The target was 4a-hydroxytetrahydrobiopterin dehydratase from Ogataea, or possibly one domain of it. Its modeled binding site was a largely helical surface with hydrophobic side chains set among charged and polar ones.

Target sequence: MLKSKMTRLSFEEALQIKDQLRLHRWTLDPRNFLERKYTFQNFEDTWAFLTKVALRSHLGGHHPKITTLYNKVTIHLTTHDVQGLTQLDFKFAERFESYANRIGLKDFN

Starting binder, a 115-residue nanobody (VHH): QLQLVESGGGLVQAGGSMRLSCAASRNTADFLVGWHRQAPGKQRELVAKIFDGDTDYADSVKGRFTISRDNTKNTVYLQMNSLKVEDTAVYYCAAFDFSNLKFYWGQGTQVTVSS

Predicted starting complex, target first:
Amino acid sequence: MLKSKMTRLSFEEALQIKDQLRLHRWTLDPRNFLERKYTFQNFEDTWAFLTKVALRSHLGGHHPKITTLYNKVTIHLTTHDVQGLTQLDFKFAERFESYANRIGLKDFN
Amino acid sequence: QLQLVESGGGLVQAGGSMRLSCAASRNTADFLVGWHRQAPGKQRELVAKIFDGDTDYADSVKGRFTISRDNTKNTVYLQMNSLKVEDTAVYYCAAFDFSNLKFYWGQGTQVTVSS
């Protein structure tokens, strides 16, 4: 797996990509990370999501910061090699949304 | 360079169905491909997207629209059922290339739903 083509995005570039992809539930922090908070129906769904995230992160060599408590998960995505955001962060954000959509989120959160 | 050509638009009565096609000049398996629409006087909105075999939809079209991909024909489809007058718009196919962070757009195809 080659990492040689990752380019750091400016804040403005990252914001534009986030909006064009409709990643509206993700927040772009000025400290150069993407943040998403998930609330699942129960612990079993939460851990199913976390399992998919963990295995994808290992496969792709790109690991988010994960904070979880019971049915809640907070994900931070950034590319430490460039101390900012890259295409990998957006690709992973889209994959995580797909996992969450297939599992199902608690609607009113 | 990626070229996208939409087809299948036209006039349809409310409650009817229509299938749009987006033919790509090369394989888009690694792209996020989506259908966007722009109604008169409104901003363009993403209504369906497909990436890595997973699909997602805007709330306004869930249960009525289905996006699919045939990688052997380099084509992405939008099946639109139970059409409403509110679905009237120009529909654009777009592909997002994660490797260079660029969107590639088609020219659009008009869908008009009459009551």
């Amino acid at each position: 797996m080659l990492k040689s083509k990752m380019t750091r995005l400016s804040f403005e570039e990252a914001l534009q990509i986030k909006d064009q992809l409709r990643l509206h539930r993700w927040t772009l922090d000025p400290r150069n990370f993407l943040e998403r908070k998930y609330t699942f129906q129960n612990f079993e769904d939460t851990w199913a999501f976390l399992t998919k995230v963990a295995l994808r992160s290992h496969l792709g060599g790109h690991h988010p910061k994960i904070t979880t408590l019971y049915n809640k998960v907070t994900i931070h995505l950034t590319t430490h090699d460039v101390q900012g955001l890259t295409q990998l962060d957006f690709k992973f954000a889209e994959r995580f949304e797909s996992y969450a959509n297939r599992i199902g989120l608690k609607d009113f959160n | 360079q990626l070229q996208l050509v939409e087809s299948g638009g036209g006039l349809v009565q409310a409650g009817g169905s229509m299938r749009l096609s987006c033919a790509a000049s090369r394989n888009t398996a690694d792209f996020l491909v989506g259908w966007h629409r722009q109604a008169p006087g409104k901003q363009r909105e993403l209504v369906a997207k497909i990436f890595d075999g997973d699909t997602d939809y805007a709330d306004s079209v869930k249960g009525r629209f289905t996006i699919s991909r045939d990688n052997t024909k380099n084509t992405v489809y939008l099946q639109m059922n139970s059409l409403k007058v509110e679905d009237t718009a120009v529909y654009y196919c777009a592909a997002f290339d994660f490797s260079n962070l660029k969107f590639y757009w088609g020219q659009g195809t008009q869908v008009t739903v009459s009551s």

Residues were numbered sequentially along each chain, not by an antibody scheme. All structures and binding effects were computational predictions rather than measurements. Each candidate carried one mutation and was compared with its parent, the best design up to that point. Mutations were carried forward only where stated.

## Candidate 1: Phe98Leu

Phe98, in the binder's CDR3, rested against target Phe90, Lys91 and Glu94. When Phe98Leu was modeled, it appeared to impair binding. Leucine kept only the Lys91 contact, and binder Phe51 lost its own contact with that residue. A new backbone hydrogen bond from binder Ser99 to target Gln87 apparently did not make up for the ring's broader packing.

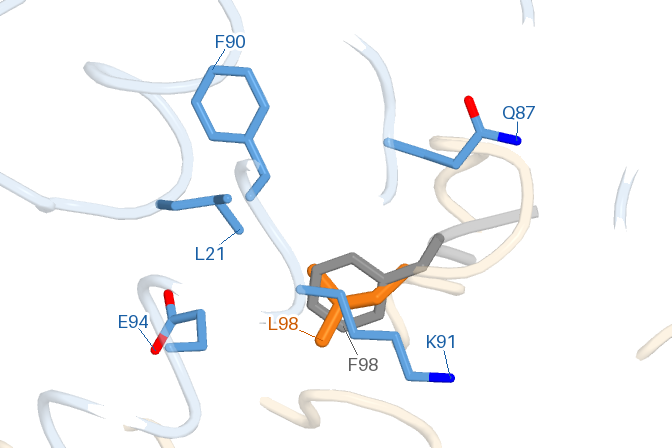
Phe98Leu, with the old side chain in gray, the new one in orange, and target residues including Phe90, Lys91 and Glu94 in blue. Dashes in these pictures mark polar contacts in a single prediction; the text goes by what most predictions agree on, which may be fewer bonds.

## Candidate 2: Phe98Arg

Phe98Arg replaced the same ring, next to target Phe90, Lys91 and Glu94, with a long cationic side chain. It left the nanobody a much weaker predicted binder. The complex could not be placed reliably, although a positive charge probably suited neither Phe90 nor Lys91.

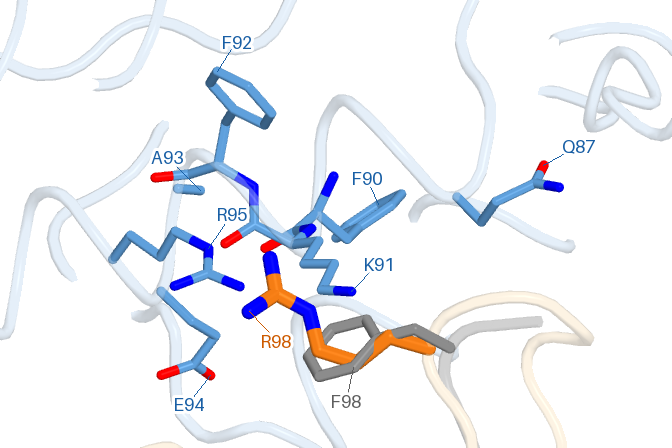
Phe98Arg, overlaid on the parent's pose, near target Phe90, Lys91 and Glu94.

## Candidate 3: Phe51Gln

Phe51 in CDR2 lay against target Lys91, Glu94 and Arg95. Taken on its own, Phe51Gln appeared binding-neutral in the model. Glutamine only grazed those residues, and binder Phe98 lost contact with target Phe90. The ring at position 51 therefore seemed less important than its contacts suggested.

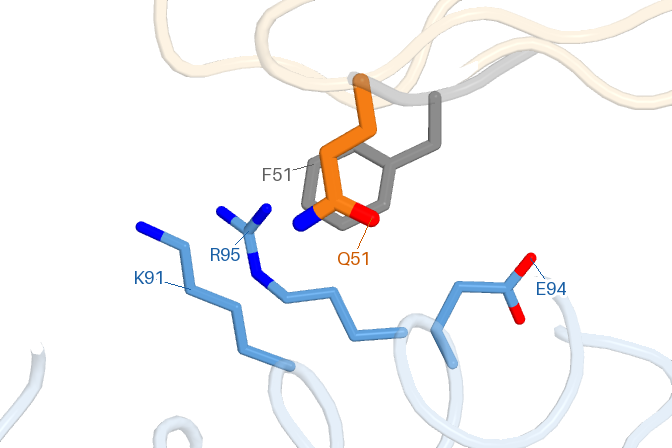
Phe51Gln beside target Lys91, Glu94 and Arg95.

## Candidate 4: Phe98Glu

Phe98Glu put a carboxylate where the binder's ring had met target Phe90, Lys91 and Glu94. The mutation severely compromised predicted affinity, and no dependable binding geometry emerged. Lost packing and repulsion from Glu94 may have outweighed any attraction to Lys91.

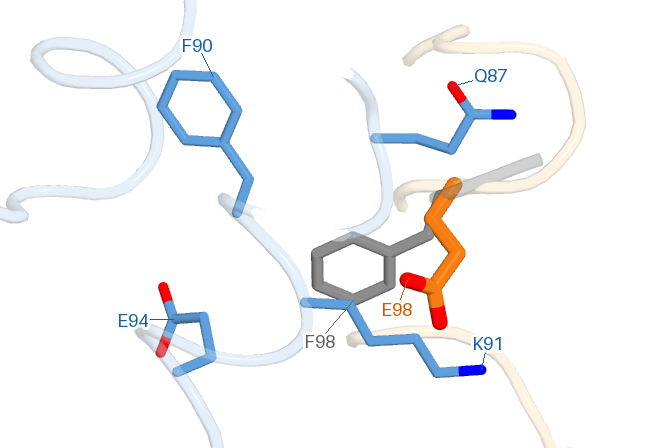
Phe98Glu, superimposed on the parent's pose, with target Phe90, Lys91 and Glu94.

## Candidate 5: Phe98Ile

Phe98Ile kept a hydrophobic residue at the position facing target Phe90, Lys91 and Glu94. As modeled, it appeared to impair binding greatly. The binder's placement was uncertain. Isoleucine cost more than leucine had, perhaps because branching close to the backbone made it a poorer substitute for a flat ring.

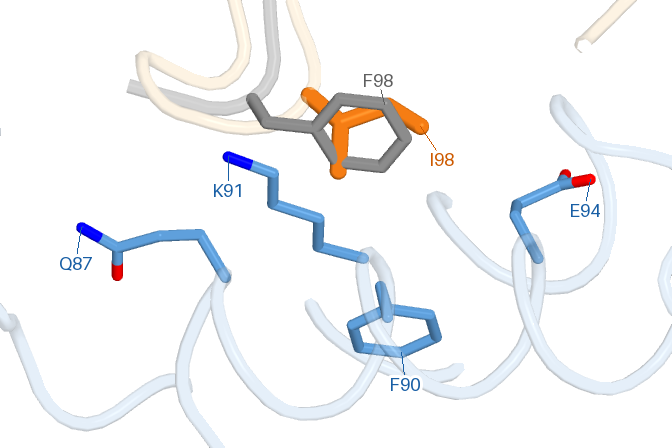
Phe98Ile with target Gln87, Phe90, Lys91 and Glu94.

## Candidate 6: Lys49Val

Lys49 in CDR2 formed a hydrogen bond to the backbone of target Leu21 and a salt bridge with target Glu94. Lys49Val left the nanobody a far weaker binder by prediction, with no well-defined pose. A short nonpolar side chain can make neither interaction, which probably explained the loss.

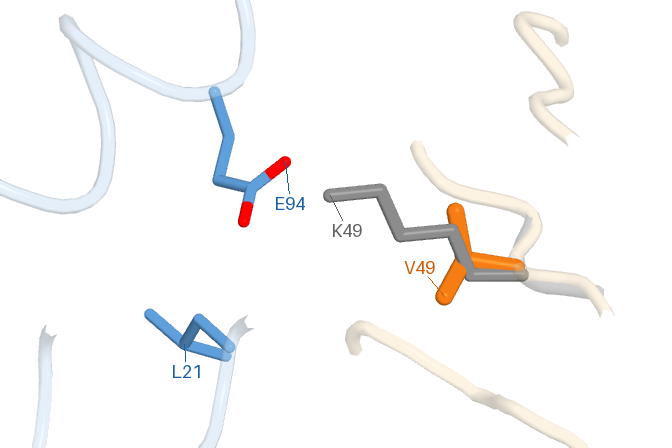
Lys49Val, laid onto the parent's pose, with target Leu21 and Glu94.

## Candidate 7: Thr55Pro

Thr55 in CDR2 had no consistent contact with the target. Taken alone, Thr55Pro was predicted to favor binding, and this candidate became the parent. Proline only brushed target Asn101, while binder Asp54 exchanged its packing against target Ser98 for a backbone hydrogen bond. Because proline restricts the backbone, it may have helped by holding the loop in a suitable shape.

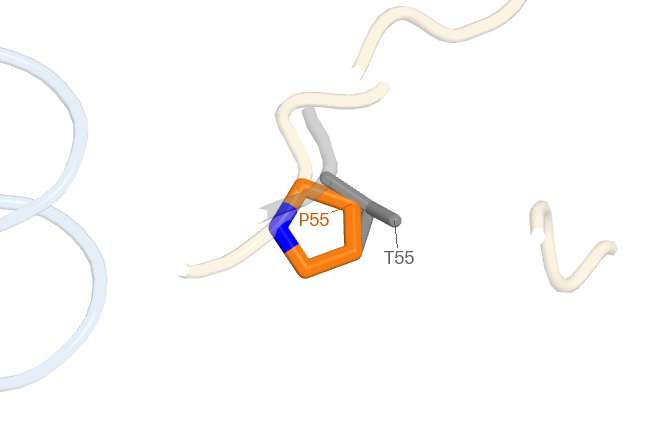
Thr55Pro, with no target residue near enough to be drawn.

## Candidate 8: Phe103Ile

Phe103 in CDR3 leaned on target Gln20 and Leu21. The Phe103Ile mutation spared predicted affinity. Isoleucine made only marginal contact with Gln20, and binder Phe98 no longer reached target Glu94. An aromatic ring thus seemed dispensable at position 103.

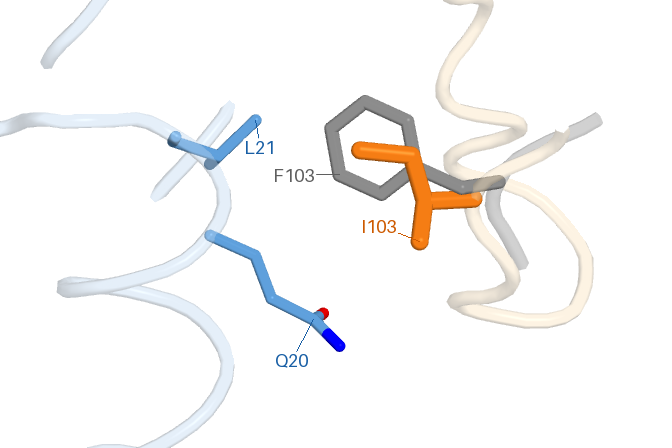
Phe103Ile next to target Gln20 and Leu21.

## Candidate 9: Phe103Leu

Phe103Leu offered a different aliphatic replacement for the ring against target Gln20 and Leu21. In the model it appeared to enhance binding, and it was carried forward. Leucine packed against Gln20, and binder framework residue His36 gained contact with target Arg22. Binder Phe98 and Leu101 lost their contacts with target Glu94 and Leu9, respectively. Leucine branches farther from the backbone than isoleucine, which may have let it fit Gln20 more closely.

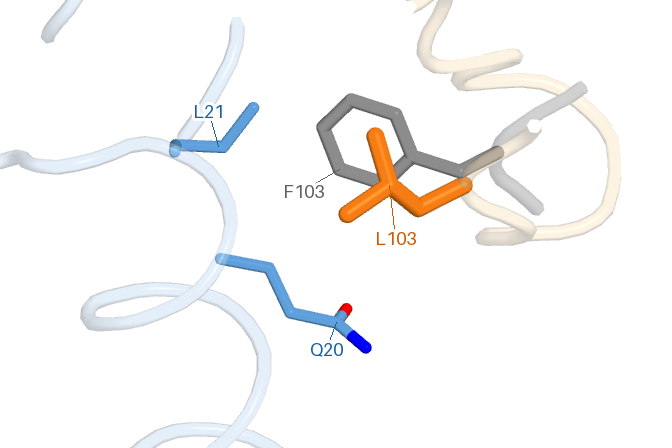
Phe103Leu next to target Gln20 and Leu21.

## Candidate 10: Phe31Met

Phe31 in CDR1 made no persistent target contact. Phe31Met left the nanobody an about equally good predicted binder. Methionine likewise failed to engage the target, and a new salt bridge between binder Asp30 and target Lys91 brought no evident benefit.

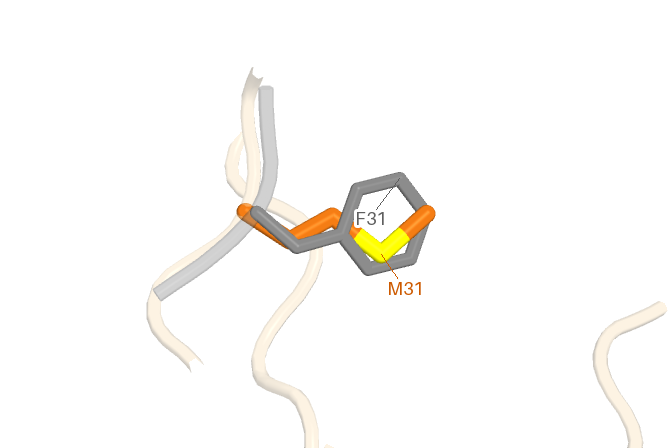
Phe31Met, with no target residue within drawing range.

## Candidate 11: Phe98Asp

In the current parent, binder Phe98 contacted target Phe90 and Lys91. On its own, Phe98Asp was computed to disfavor binding strongly. No trustworthy pose was obtained. As with glutamate, a charged group probably could not replace the ring's nonpolar surface.

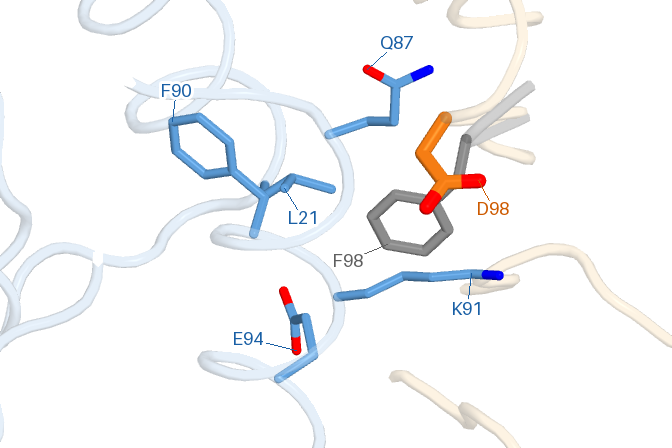
Phe98Asp, overlaid on the parent's pose, near target Phe90, Lys91 and Glu94.

## Candidate 12: Leu101Tyr

Leu101 in CDR3 sat against target Ile17 and Gln87. The Leu101Tyr mutation left predicted affinity essentially unchanged. Tyrosine kept those contacts, reached target Leu9 and hydrogen-bonded to the Gln87 backbone. Elsewhere, gains included a salt bridge from binder Asp52 to target Arg56, while losses included the hydrogen bond from binder Lys49 to target Leu21. These changes may have offset one another.

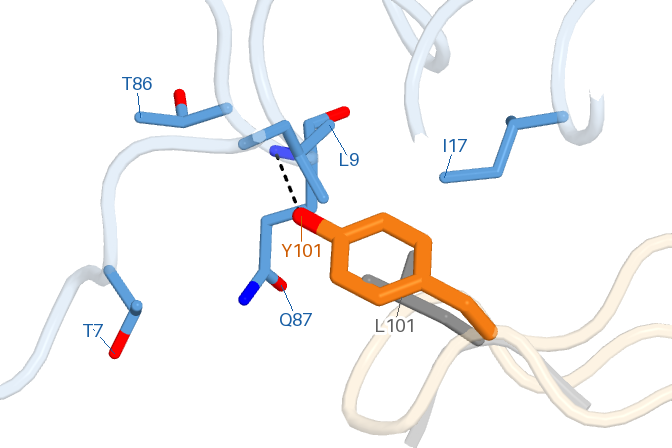
Leu101Tyr among target Leu9, Ile17 and Gln87.

## Candidate 13: Lys49Met

Lys49Met retained much of the length of the binder's lysine but removed the amine that bonded to target Leu21 and Glu94. When modeled, it appeared to impair binding severely, and the complex had no reliable arrangement. Together with the valine result, this suggested that the position needed the charged amine and that length was insufficient.

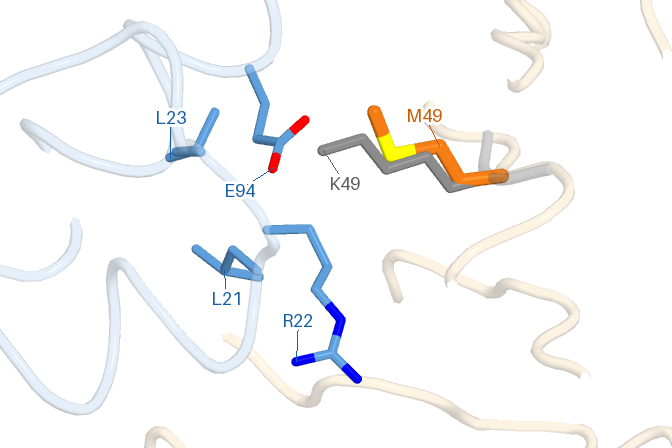
Lys49Met, superimposed on the parent's pose, with target Leu21, Arg22 and Glu94.

## Candidate 14: Phe51Asp

Binder Phe51 now rested on target Lys91 and Arg95. Phe51Asp made the nanobody a weaker predicted binder. Aspartate formed a salt bridge with Arg95, but binder Asp52 stopped packing there, binder His36 left target Arg22, and binder Lys49 lost its hydrogen bond to target Leu21. Since neutral glutamine had been tolerated, the shorter side chain or the added charge beside Asp52 was a likelier cause than removal of the ring.

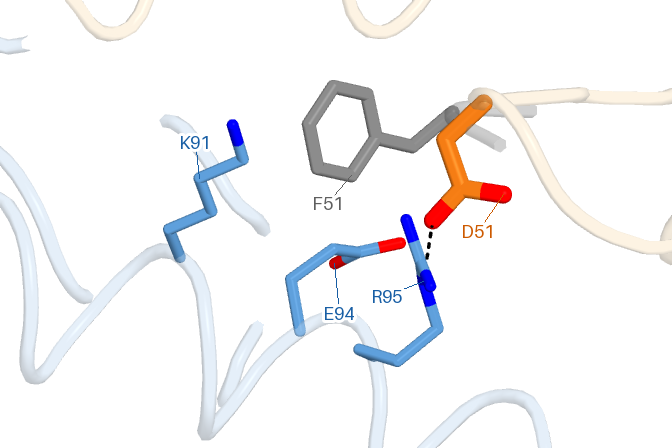
Phe51Asp beside target Lys91, Glu94 and Arg95.

## Candidate 15: Leu103Val

Leu103Val shortened the CDR3 side chain that lay against target Gln20. Taken on its own, it appeared to disfavor modeled binding markedly. Valine scarcely reached Gln20, and binder His36 lost contact with target Arg22. Insufficient reach may have contributed, but isoleucine had been tolerated in an earlier parent with similarly faint contact, so the contacts did not fully explain the size of the loss.

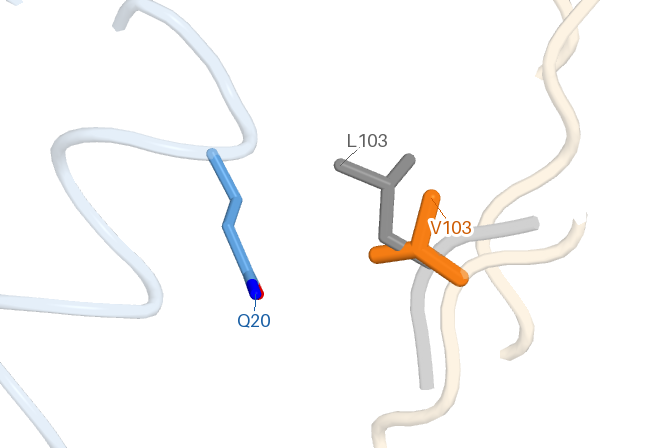
Leu103Val beside target Gln20.

## Candidate 16: Asp52Trp

Asp52 in CDR2 packed against target Arg95 and formed a salt bridge with it. The Asp52Trp mutation greatly compromised computed affinity. Tryptophan still touched Arg95 but could not pair with its charge. Among other shifts, binder His36 and Leu103 lost contact with target Arg22 and Gln20, respectively. The missing salt bridge and the added bulk may both have contributed.

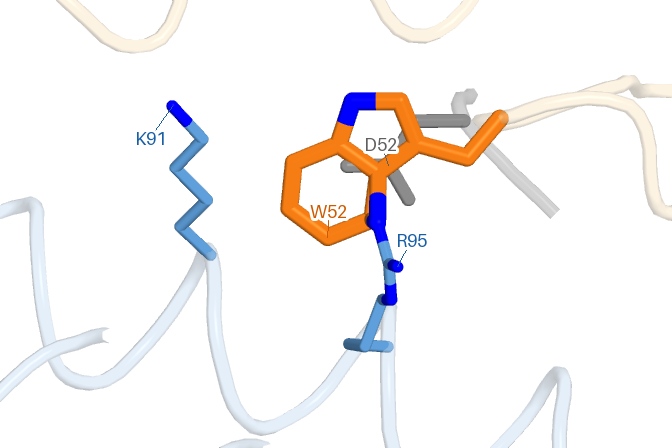
Asp52Trp with target Lys91 and Arg95.

## Candidate 17: Asp56Leu

Asp56 in CDR2 was hydrogen-bonded to target Asn101. When Asp56Leu was modeled, it appeared to enhance binding, and the candidate became the parent. Leucine packed against target Glu97 and Asn101. New hydrogen bonds involving backbone atoms linked binder Arg44 to target Arg22, and binder Tyr57 and Lys62 to target Asn101, although losses included the bond from binder Asp54 to target Ser98. Replacing a negative charge near Glu97 with nonpolar surface plausibly let this edge of the binder settle closer.

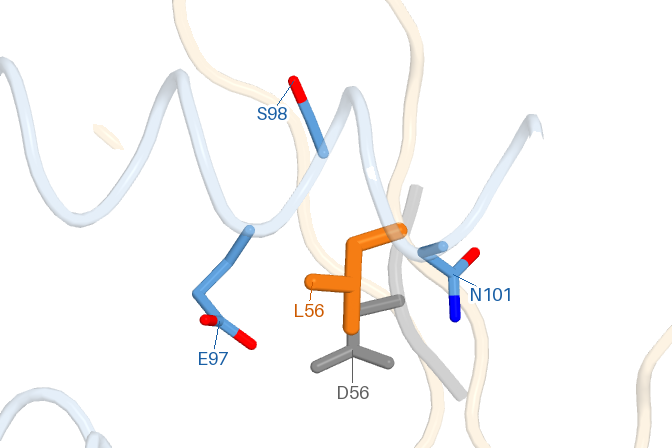
Asp56Leu with target Glu97, Ser98 and Asn101.

## Candidate 18: Phe31Trp

Phe31Trp enlarged a CDR1 ring that had no stable contact with the target. It left the nanobody a comparable binder by prediction. Tryptophan also made no lasting contact, although binder Phe98 gained one with target Leu21. As with methionine, the side chain seemed to lie outside the interface.

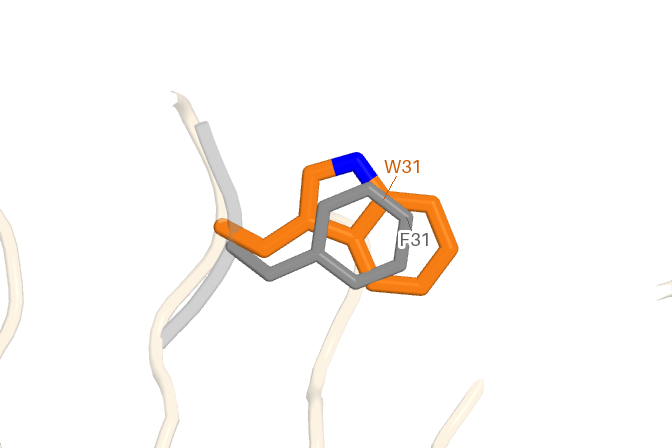
Phe31Trp, with no target residue close enough to show.

## Final design and target preferences

The best design was candidate 17, which combined Thr55Pro, Asp56Leu and Phe103Leu. It was predicted to bind far better than the starting nanobody, and its interface was modeled with confidence.

Final sequence: QLQLVESGGGLVQAGGSMRLSCAASRNTADFLVGWHRQAPGKQRELVAKIFDGDPLYADSVKGRFTISRDNTKNTVYLQMNSLKVEDTAVYYCAAFDFSNLKLYWGQGTQVTVSS

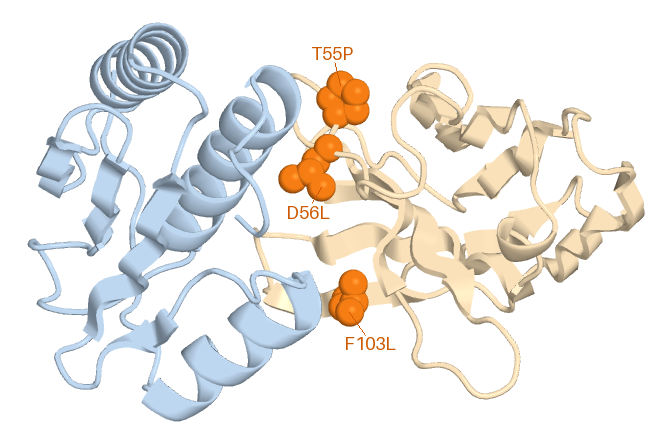
The whole final complex, with the target in pale blue, the binder in pale orange, and the side chains of binder Pro55, Leu56 and Leu103 as orange spheres.

The predictions favored an interface carried by binder Phe98, a flat ring against target Phe90 and Lys91, and binder Lys49, a cationic amine linking target Glu94 and the Leu21 backbone. Binder Asp52, paired with target Arg95, also appeared important, though only one replacement was tested. Around these, the models preferred proline at binder position 55, leucine at 56 against target Glu97 and Asn101, and leucine at 103 against target Gln20. Binder position 31 accepted methionine or tryptophan, 51 accepted glutamine, and 101 accepted tyrosine, all without clear gain.

The predictions argued against aliphatic or charged residues at binder position 98, nonpolar residues at 49, aspartate at 51, tryptophan at 52 and valine at 103. They also favored judging each mutation across the whole interface, because a new salt bridge or hydrogen bond did not by itself ensure better predicted binding.